# Minibinder design against an Aphanomyces haloacid dehalogenase

The target was a type II haloacid dehalogenase from Aphanomyces.

Target sequence (possibly one domain of the protein): MPSLENGIRGVTFDLDDTLWCGKETLRRAAQVFHEHLERSYPLITQSLFETTWASVMAASAMRDFTALRQDTLIKCARSVGYEQLDNVVATSMHTFLAARSSPVLFEGVERVLQRLQERQMRLGVITNGNCQRKYLPPILRGAFGDVWVAPDSSNGYSKPHRVLFERALSLLKLDASHVVHVGDDYICDITGAKAVGMRTIWITSDPVDASMYPDADAIVRSIAEIIAVLETWSNVKW

Starting binder sequence: MSSEERREELKRKIKELIREMAEAFPDDPDAQKLARELLSALDEAESSDAYRRLYHYTKRAFRNFERALLA

All structures and mutation effects described here were computed predictions, not measurements.

## The target's Met212–Tyr213 patch

The first design carried R52Y, in helix 3 of the binder, where Arg52 had hydrogen-bonded to the backbone of target Met212 and rested against target Tyr213. Predicted affinity stayed about the same, and the starting sequence remained the running best. Tyr52 lay against both residues without the hydrogen bond, so added ring packing may have roughly paid for the lost polar contact.

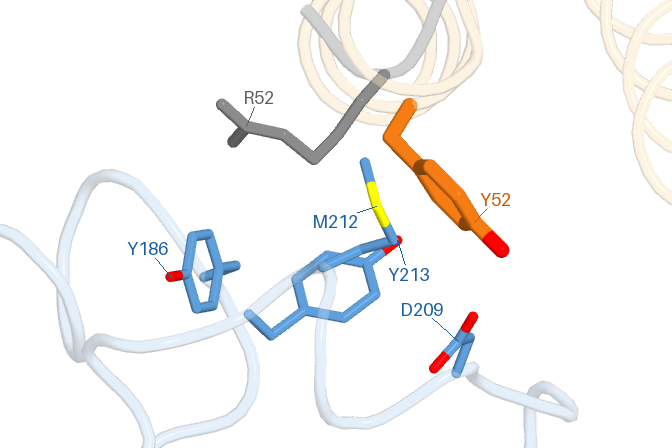
R52Y, with the old side chain in gray, the new one in orange, and target Tyr186, Asp209, Met212 and Tyr213 in blue. Here and below, any dashes link polar atoms that lie close in one sampled model; some don't hold up in repeat predictions, and the text doesn't count them.

In helix 1, R6H replaced an arginine that formed a salt bridge with target Asp209. The predicted effect was neutral, and the mutation was not kept. His6 touched target Asp209 and Met212, which suggested that packing could stand in for the charge pair here.

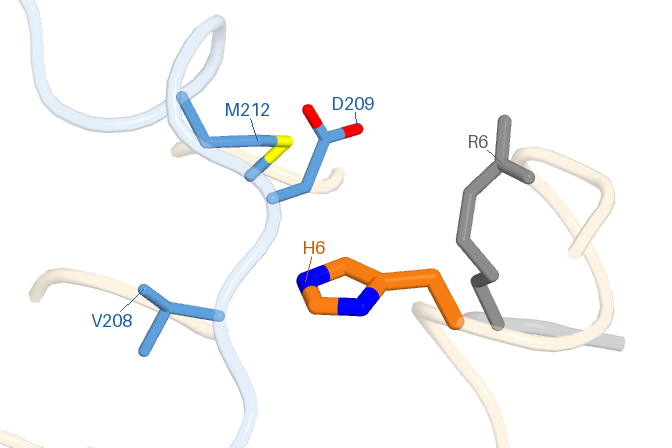
R6H beside target Val208, Asp209 and Met212.

R52V again replaced the binder arginine that reached target Met212 and Tyr213. Predicted affinity rose sharply, and this design became the running best. Val52 sat against target Tyr186 as well as Met212 and Tyr213. Since tyrosine had brought no gain, this largely nonpolar patch probably suited a compact hydrophobic side chain better than a long or bulky one.

Distant contacts shifted too and may have contributed. Binder Arg67 gave up its salt bridge with target Asp16, met target Phe65, hydrogen-bonded to target Asn130 and came close to the like charge of target Arg100. Binder Glu66 and Ala71 stopped packing against target Lys23 and Phe65, respectively.

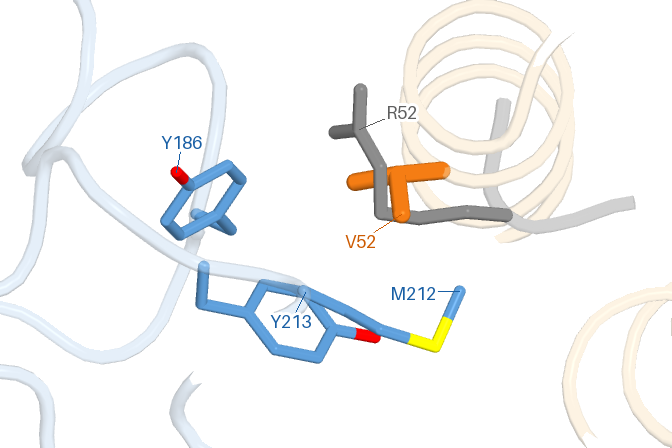
R52V with target Tyr186, Met212 and Tyr213.

## Along binder helix 3

With Val52 in place, the next design combined R67S+A68F. Binder Arg67 had lain against target Leu26 and Phe65, bonded to Asn130 and close to Arg100. Binder Ala68 had touched target Phe65 and made a backbone hydrogen bond to target Trp53. Predicted affinity hardly moved, and neither mutation was carried forward. Ser67 retained only the Phe65 contact, while Phe68 kept the alanine's contacts and also reached target Met57, Arg63 and Leu68. The ring's extra packing may have offset what the arginine had supplied, but the two effects could not be separated.

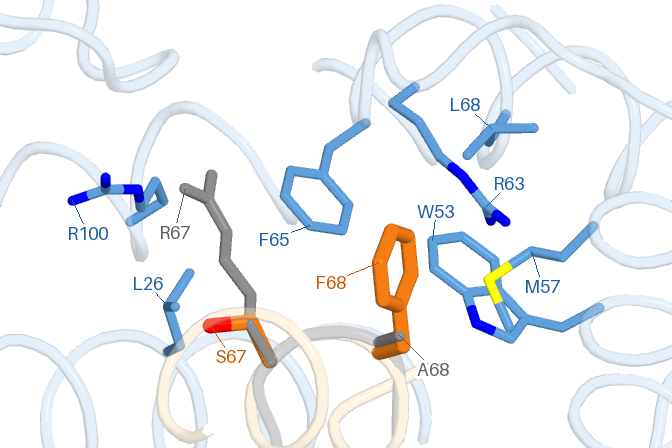
R67S+A68F among target Leu26, Trp53, Met57, Arg63, Phe65, Leu68 and Arg100.

Y55N changed a binder tyrosine that, in the running best, only grazed target Asp206. The predicted effect was negative, so Tyr55 stayed. Asn55 made marginal contact with target Tyr213. Binder His56 lost its hydrogen bond to that tyrosine, binder Arg60 its salt bridge with target Asp185, and binder Arg6 its contact with target Met212, although binder Arg67 regained target Asp16 and binder Ala71 reached target Glu50. Asparagine is a poor helix former, and the tyrosine may have mattered by holding its neighbors in position.

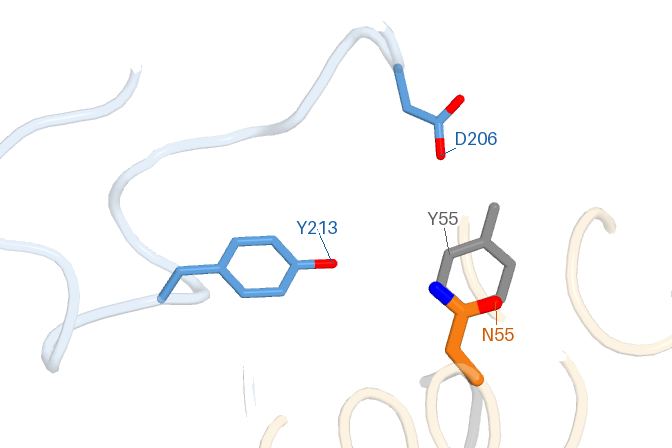
Y55N with target Asp206 and Tyr213.

Binder Arg53, which leaned on target Ile187, was changed by R53Q. Predicted affinity held level, and the running best stood. Gln53 kept the Ile187 contact, and binder Ser48 came up against target Met212. The positive charge at position 53 therefore seemed dispensable, as might be expected opposite a nonpolar side chain.

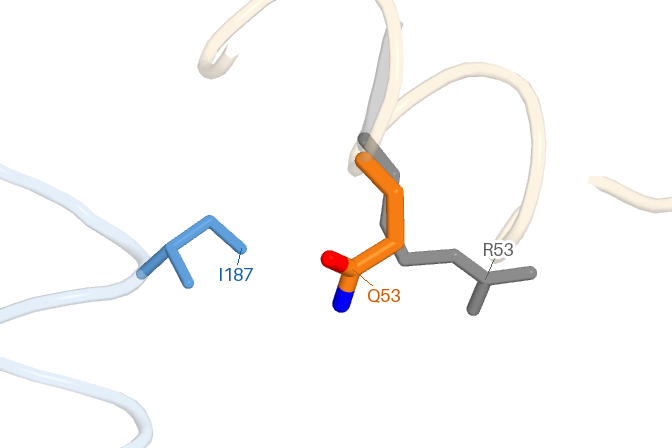
R53Q next to target Ile187.

A68P put proline in place of the binder alanine that touched target Phe65 and bonded through its backbone to target Trp53. Predicted affinity fell steeply, and the mutation was dropped. Pro68 kept the Trp53 bond but lay against target Met57 instead of Phe65. Binder Arg67 also left Phe65 and paired with target Asp17, while the salt bridge from binder Arg60 to target Asp185 disappeared. Proline lacks the amide hydrogen needed for helical hydrogen bonding, so it probably distorted the end of helix 3. Size was an unlikely cause, because the larger phenylalanine had been accommodated here alongside R67S.

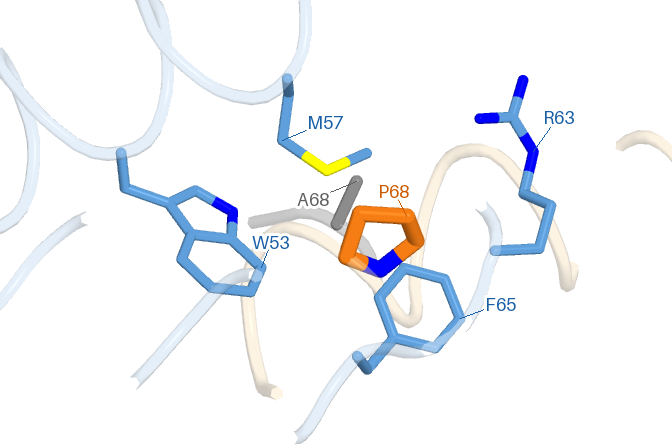
A68P with target Trp53, Met57, Arg63 and Phe65.

## Binder helices 1 and 3

R6Y+R53Y replaced two binder arginines. In the running best, Arg6 formed a salt bridge with target Asp209 and touched target Met212, while Arg53 rested on target Ile187. Predicted affinity rose, and both mutations joined R52V in a new running best.

Tyr6 spread across target Val208, Asp209, Met212 and Tyr213 and hydrogen-bonded to Tyr213, whereas Tyr53 kept the Ile187 contact. Binder Ser3 now hydrogen-bonded to Asp209, and binder Ser48 and His56 gained contacts with Met212 and Ile187, respectively. Binder Arg67 moved away from target Phe65 and Arg100, and binder Arg60 from target Cys188. A tyrosine's broad ring and polar hydroxyl plausibly suited the mixed surface around position 6, but neither mutation was tried alone, so the gain belonged to the pair.

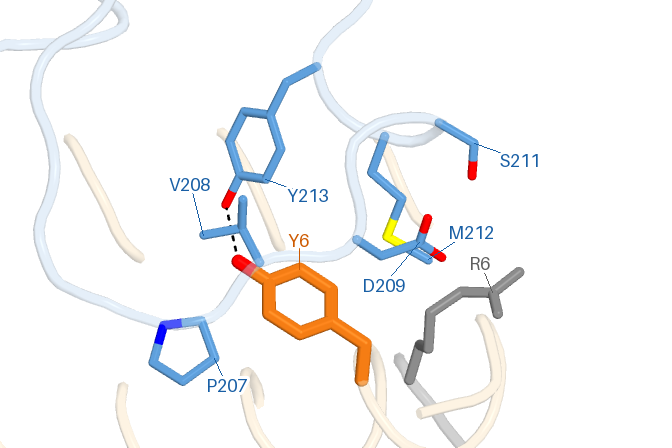
R6Y with target Pro207, Val208, Asp209, Ser211, Met212 and Tyr213.

K15L altered a lysine in binder helix 1 that had no consistent contact with the target. The predicted effect was negligible, and Lys15 was retained. The leucine did not engage the target either, which probably explained the result.

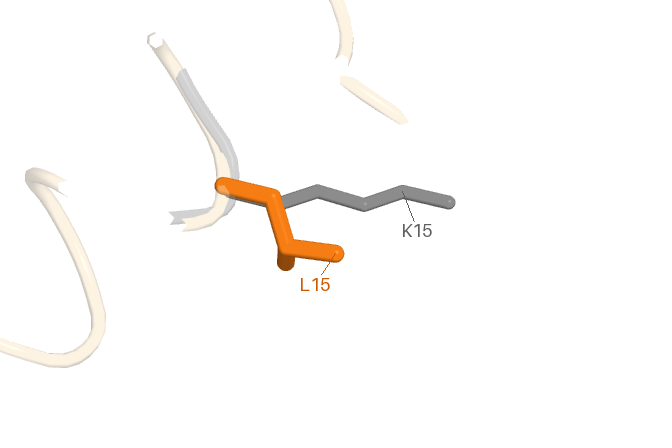
K15L, with no target residue near enough to be drawn.

Near the end of helix 3, L70W enlarged a binder side chain that lay against target Leu26 and Arg27. Predicted affinity was essentially unchanged, as was the running best. Trp70 additionally covered target Lys23 and Ala30, and its backbone took over the hydrogen bond to target Arg69 from binder Ala71. The wider contact brought no evident benefit, perhaps because leucine already covered the most useful nonpolar surface.

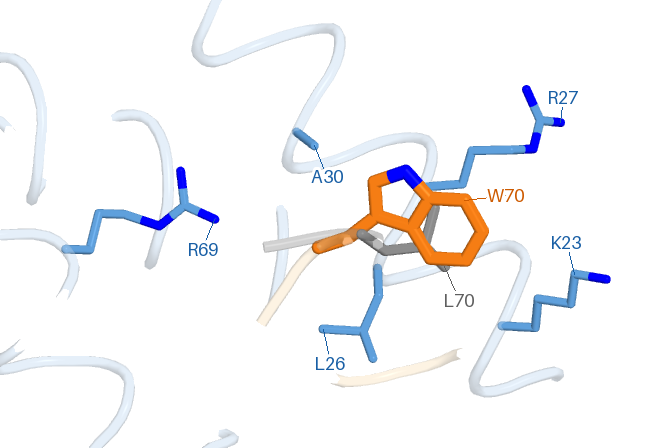
L70W with target Lys23, Leu26, Arg27, Ala30 and Arg69.

Y55N was then made in the running best that carried Tyr6 and Tyr53, where binder Tyr55 still only brushed target Asp206. Predicted affinity fell, and the design was set aside. Asn55 did hydrogen-bond to Asp206, and binder Tyr6, Glu9 and Lys13 met target Pro207. However, Tyr6 no longer packed against target Tyr213, binder Val52 left target Tyr186, and binder Ser3 lost its bond to target Asp209. In both backgrounds Y55N disturbed contacts made by other residues, which supported an indirect, structural role for Tyr55.

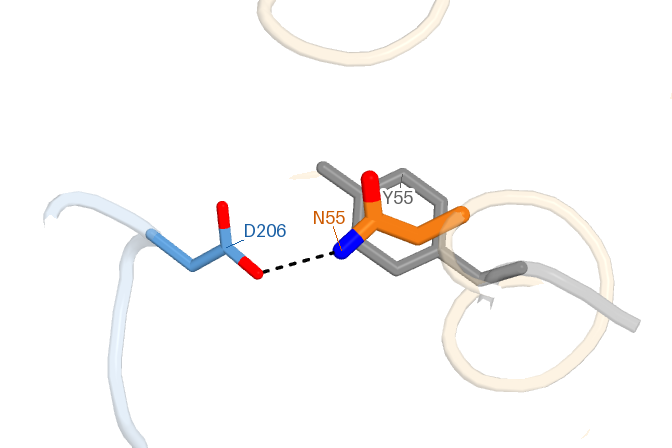
Y55N beside target Asp206.

L10H changed a leucine in binder helix 1 that had only glancing contact with target Tyr213. The predicted effect was negative, and Leu10 stayed. His10 settled against target Met212. Binder Tyr6 lost its contact with target Val208 and switched its hydrogen bond from target Tyr213 to Asp209, which binder Ser3 released. The more polar histidine may have unsettled the seating of helix 1, at a cost that new contacts elsewhere, such as binder Arg60 with target Cys188, did not repay.

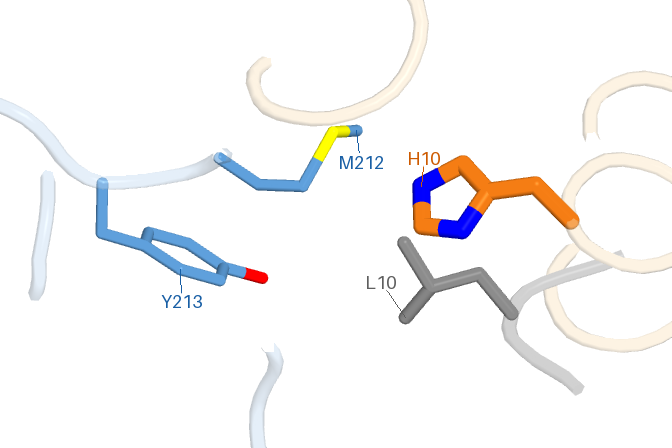
L10H with target Met212 and Tyr213.

L70I exchanged the binder leucine on target Leu26 and Arg27 for its β-branched isomer. There was no appreciable change in predicted affinity, and the mutation was not adopted. Ile70 kept Leu26, lost Arg27 and made a backbone hydrogen bond to target Arg69. Leucine, tryptophan and isoleucine all reached Leu26 and fared alike, suggesting that the position accepted hydrophobic side chains of varied shape.

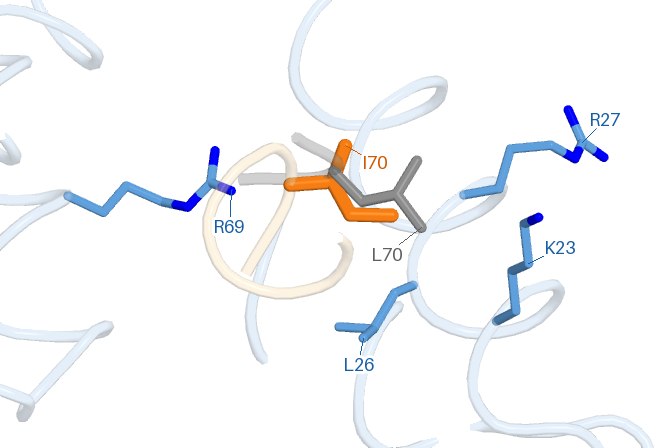
L70I with target Lys23, Leu26, Arg27 and Arg69.

Back in helix 1, R7M replaced a binder arginine that just reached target Met212. The predicted effect was neutral, leaving the running best as it was. Met7 made fuller contact with Met212, and binder Arg60 touched target Cys188 again. The methionine contact may have been too peripheral to add much.

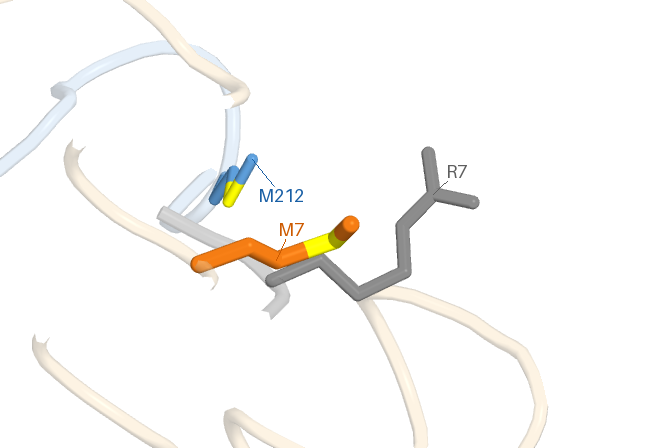
R7M next to target Met212.

R7Y placed an aromatic ring at the same binder position, where the arginine had skimmed target Met212. Predicted affinity fell, so Arg7 was kept. Tyr7 had no stable contact with the target. The flexible arginine and methionine may have fitted where a rigid ring could not, although the loss of so faint a contact did not explain the drop by itself.

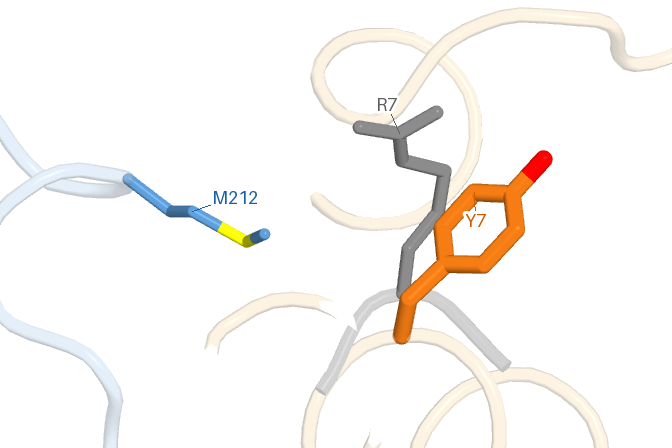
R7Y with target Met212.

## Binder His56, the C-terminus and helix 2

H56F changed a binder histidine that nestled among target Tyr186, Ile187, Trp202 and Tyr213 and hydrogen-bonded to Tyr213. Predicted affinity remained about level, and His56 was retained. Phe56 touched target Asp185, Tyr186, Ile187 and Trp202 but not Tyr213. Binder Val52 lost target Met212 and binder Tyr53 lost target Ile187, while binder Arg60 and Arg67 regained target Cys188 and Phe65, respectively. The site appeared to accept either ring, with phenylalanine's greater hydrophobicity perhaps balancing the lost hydrogen bond.

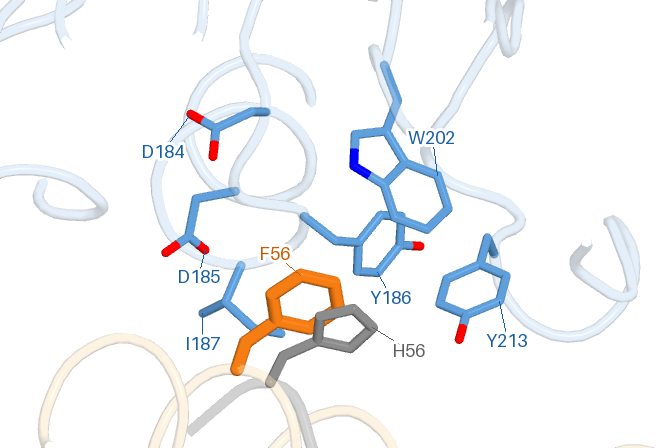
H56F among target Asp184, Asp185, Tyr186, Ile187, Trp202 and Tyr213.

A71M lengthened the side chain of the binder's C-terminal residue, whose contact in the running best was a backbone hydrogen bond to target Arg69. The predicted effect was positive, and this design became the running best. Met71 packed against target Leu26 and Phe65, and its backbone bonded to target Asn130 instead. Nearby, binder Leu69 met target Trp53 and binder Arg67 met target Lys23, while binder Glu66 lost its salt bridge with Lys23 and binder Ala68 left Phe65. The long, flexible methionine probably filled nonpolar space that alanine was too short to occupy.

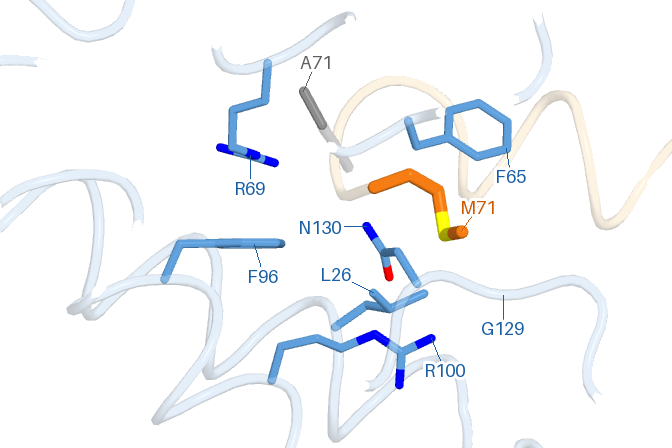
A71M with target Leu26, Phe65, Arg69, Phe96, Arg100, Gly129 and Asn130.

K33R changed a lysine in binder helix 2 that made no lasting contact with the target. Predicted affinity was about the same, and the mutation was left out. Arg33 preserved the charge and likewise stayed clear of the target, so the interface probably had little to respond to.

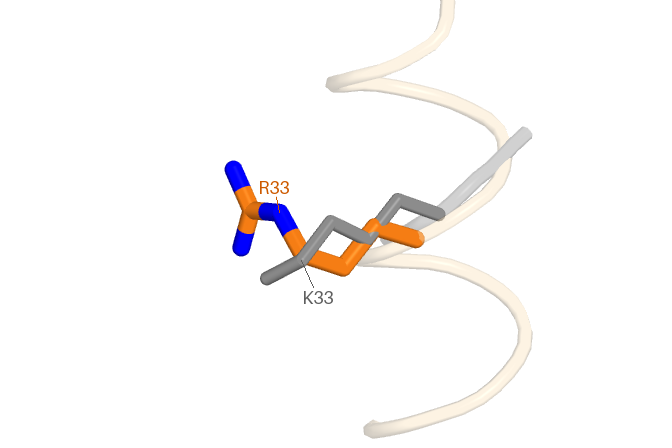
K33R, with no target residue close enough to show.

## The interface as a whole

The best design overall carried R6Y+R52V+R53Y+A71M. Its predicted affinity was far above that of the starting binder, and its interface was modelled with confidence.

Final binder sequence: MSSEEYREELKRKIKELIREMAEAFPDDPDAQKLARELLSALDEAESSDAYVYLYHYTKRAFRNFERALLM

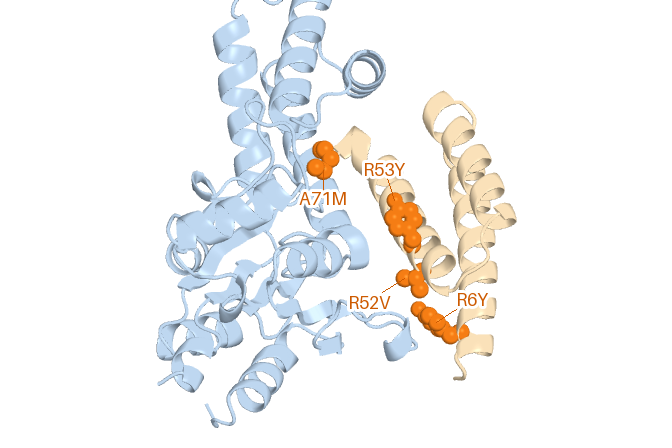
The whole final complex, with the target in pale blue, the binder in pale orange and the side chains that differ from the start as orange spheres.

The predictions favored a binder whose helix 3 joined two largely nonpolar patches across an acidic stretch of the target. At the patch formed by target Tyr186, Ile187, Trp202, Met212 and Tyr213, they favored a compact hydrophobic residue at binder position 52, where valine gave the largest gain. Position 56 accepted either histidine or phenylalanine. Tyrosines at binder positions 6 and 53 were favored as a pair, with Tyr6 lying across the target's Val208–Tyr213 segment.

In the middle, binder Lys59, Arg60, Arg63 and Arg67 supplied positive charge to the acidic stretch made by target Asp17, Asp184, Asp185 and Asp206. None was mutated alone, so the case for basic residues there rested on modelled contacts, and Arg67 was replaceable in combination with A68F. At the other patch, around target Leu26, Trp53 and Phe65, the predictions favored a long nonpolar side chain such as methionine at binder position 71 and accepted each hydrophobic residue tried at position 70.

The predictions disfavored proline at binder position 68 most strongly, and also asparagine at 55, histidine at 10 and tyrosine at 7, even though the residues replaced at those last three positions hardly met the target. Extra bulk at position 70 and mutations away from the interface, at 15 and 33, offered no predicted advantage.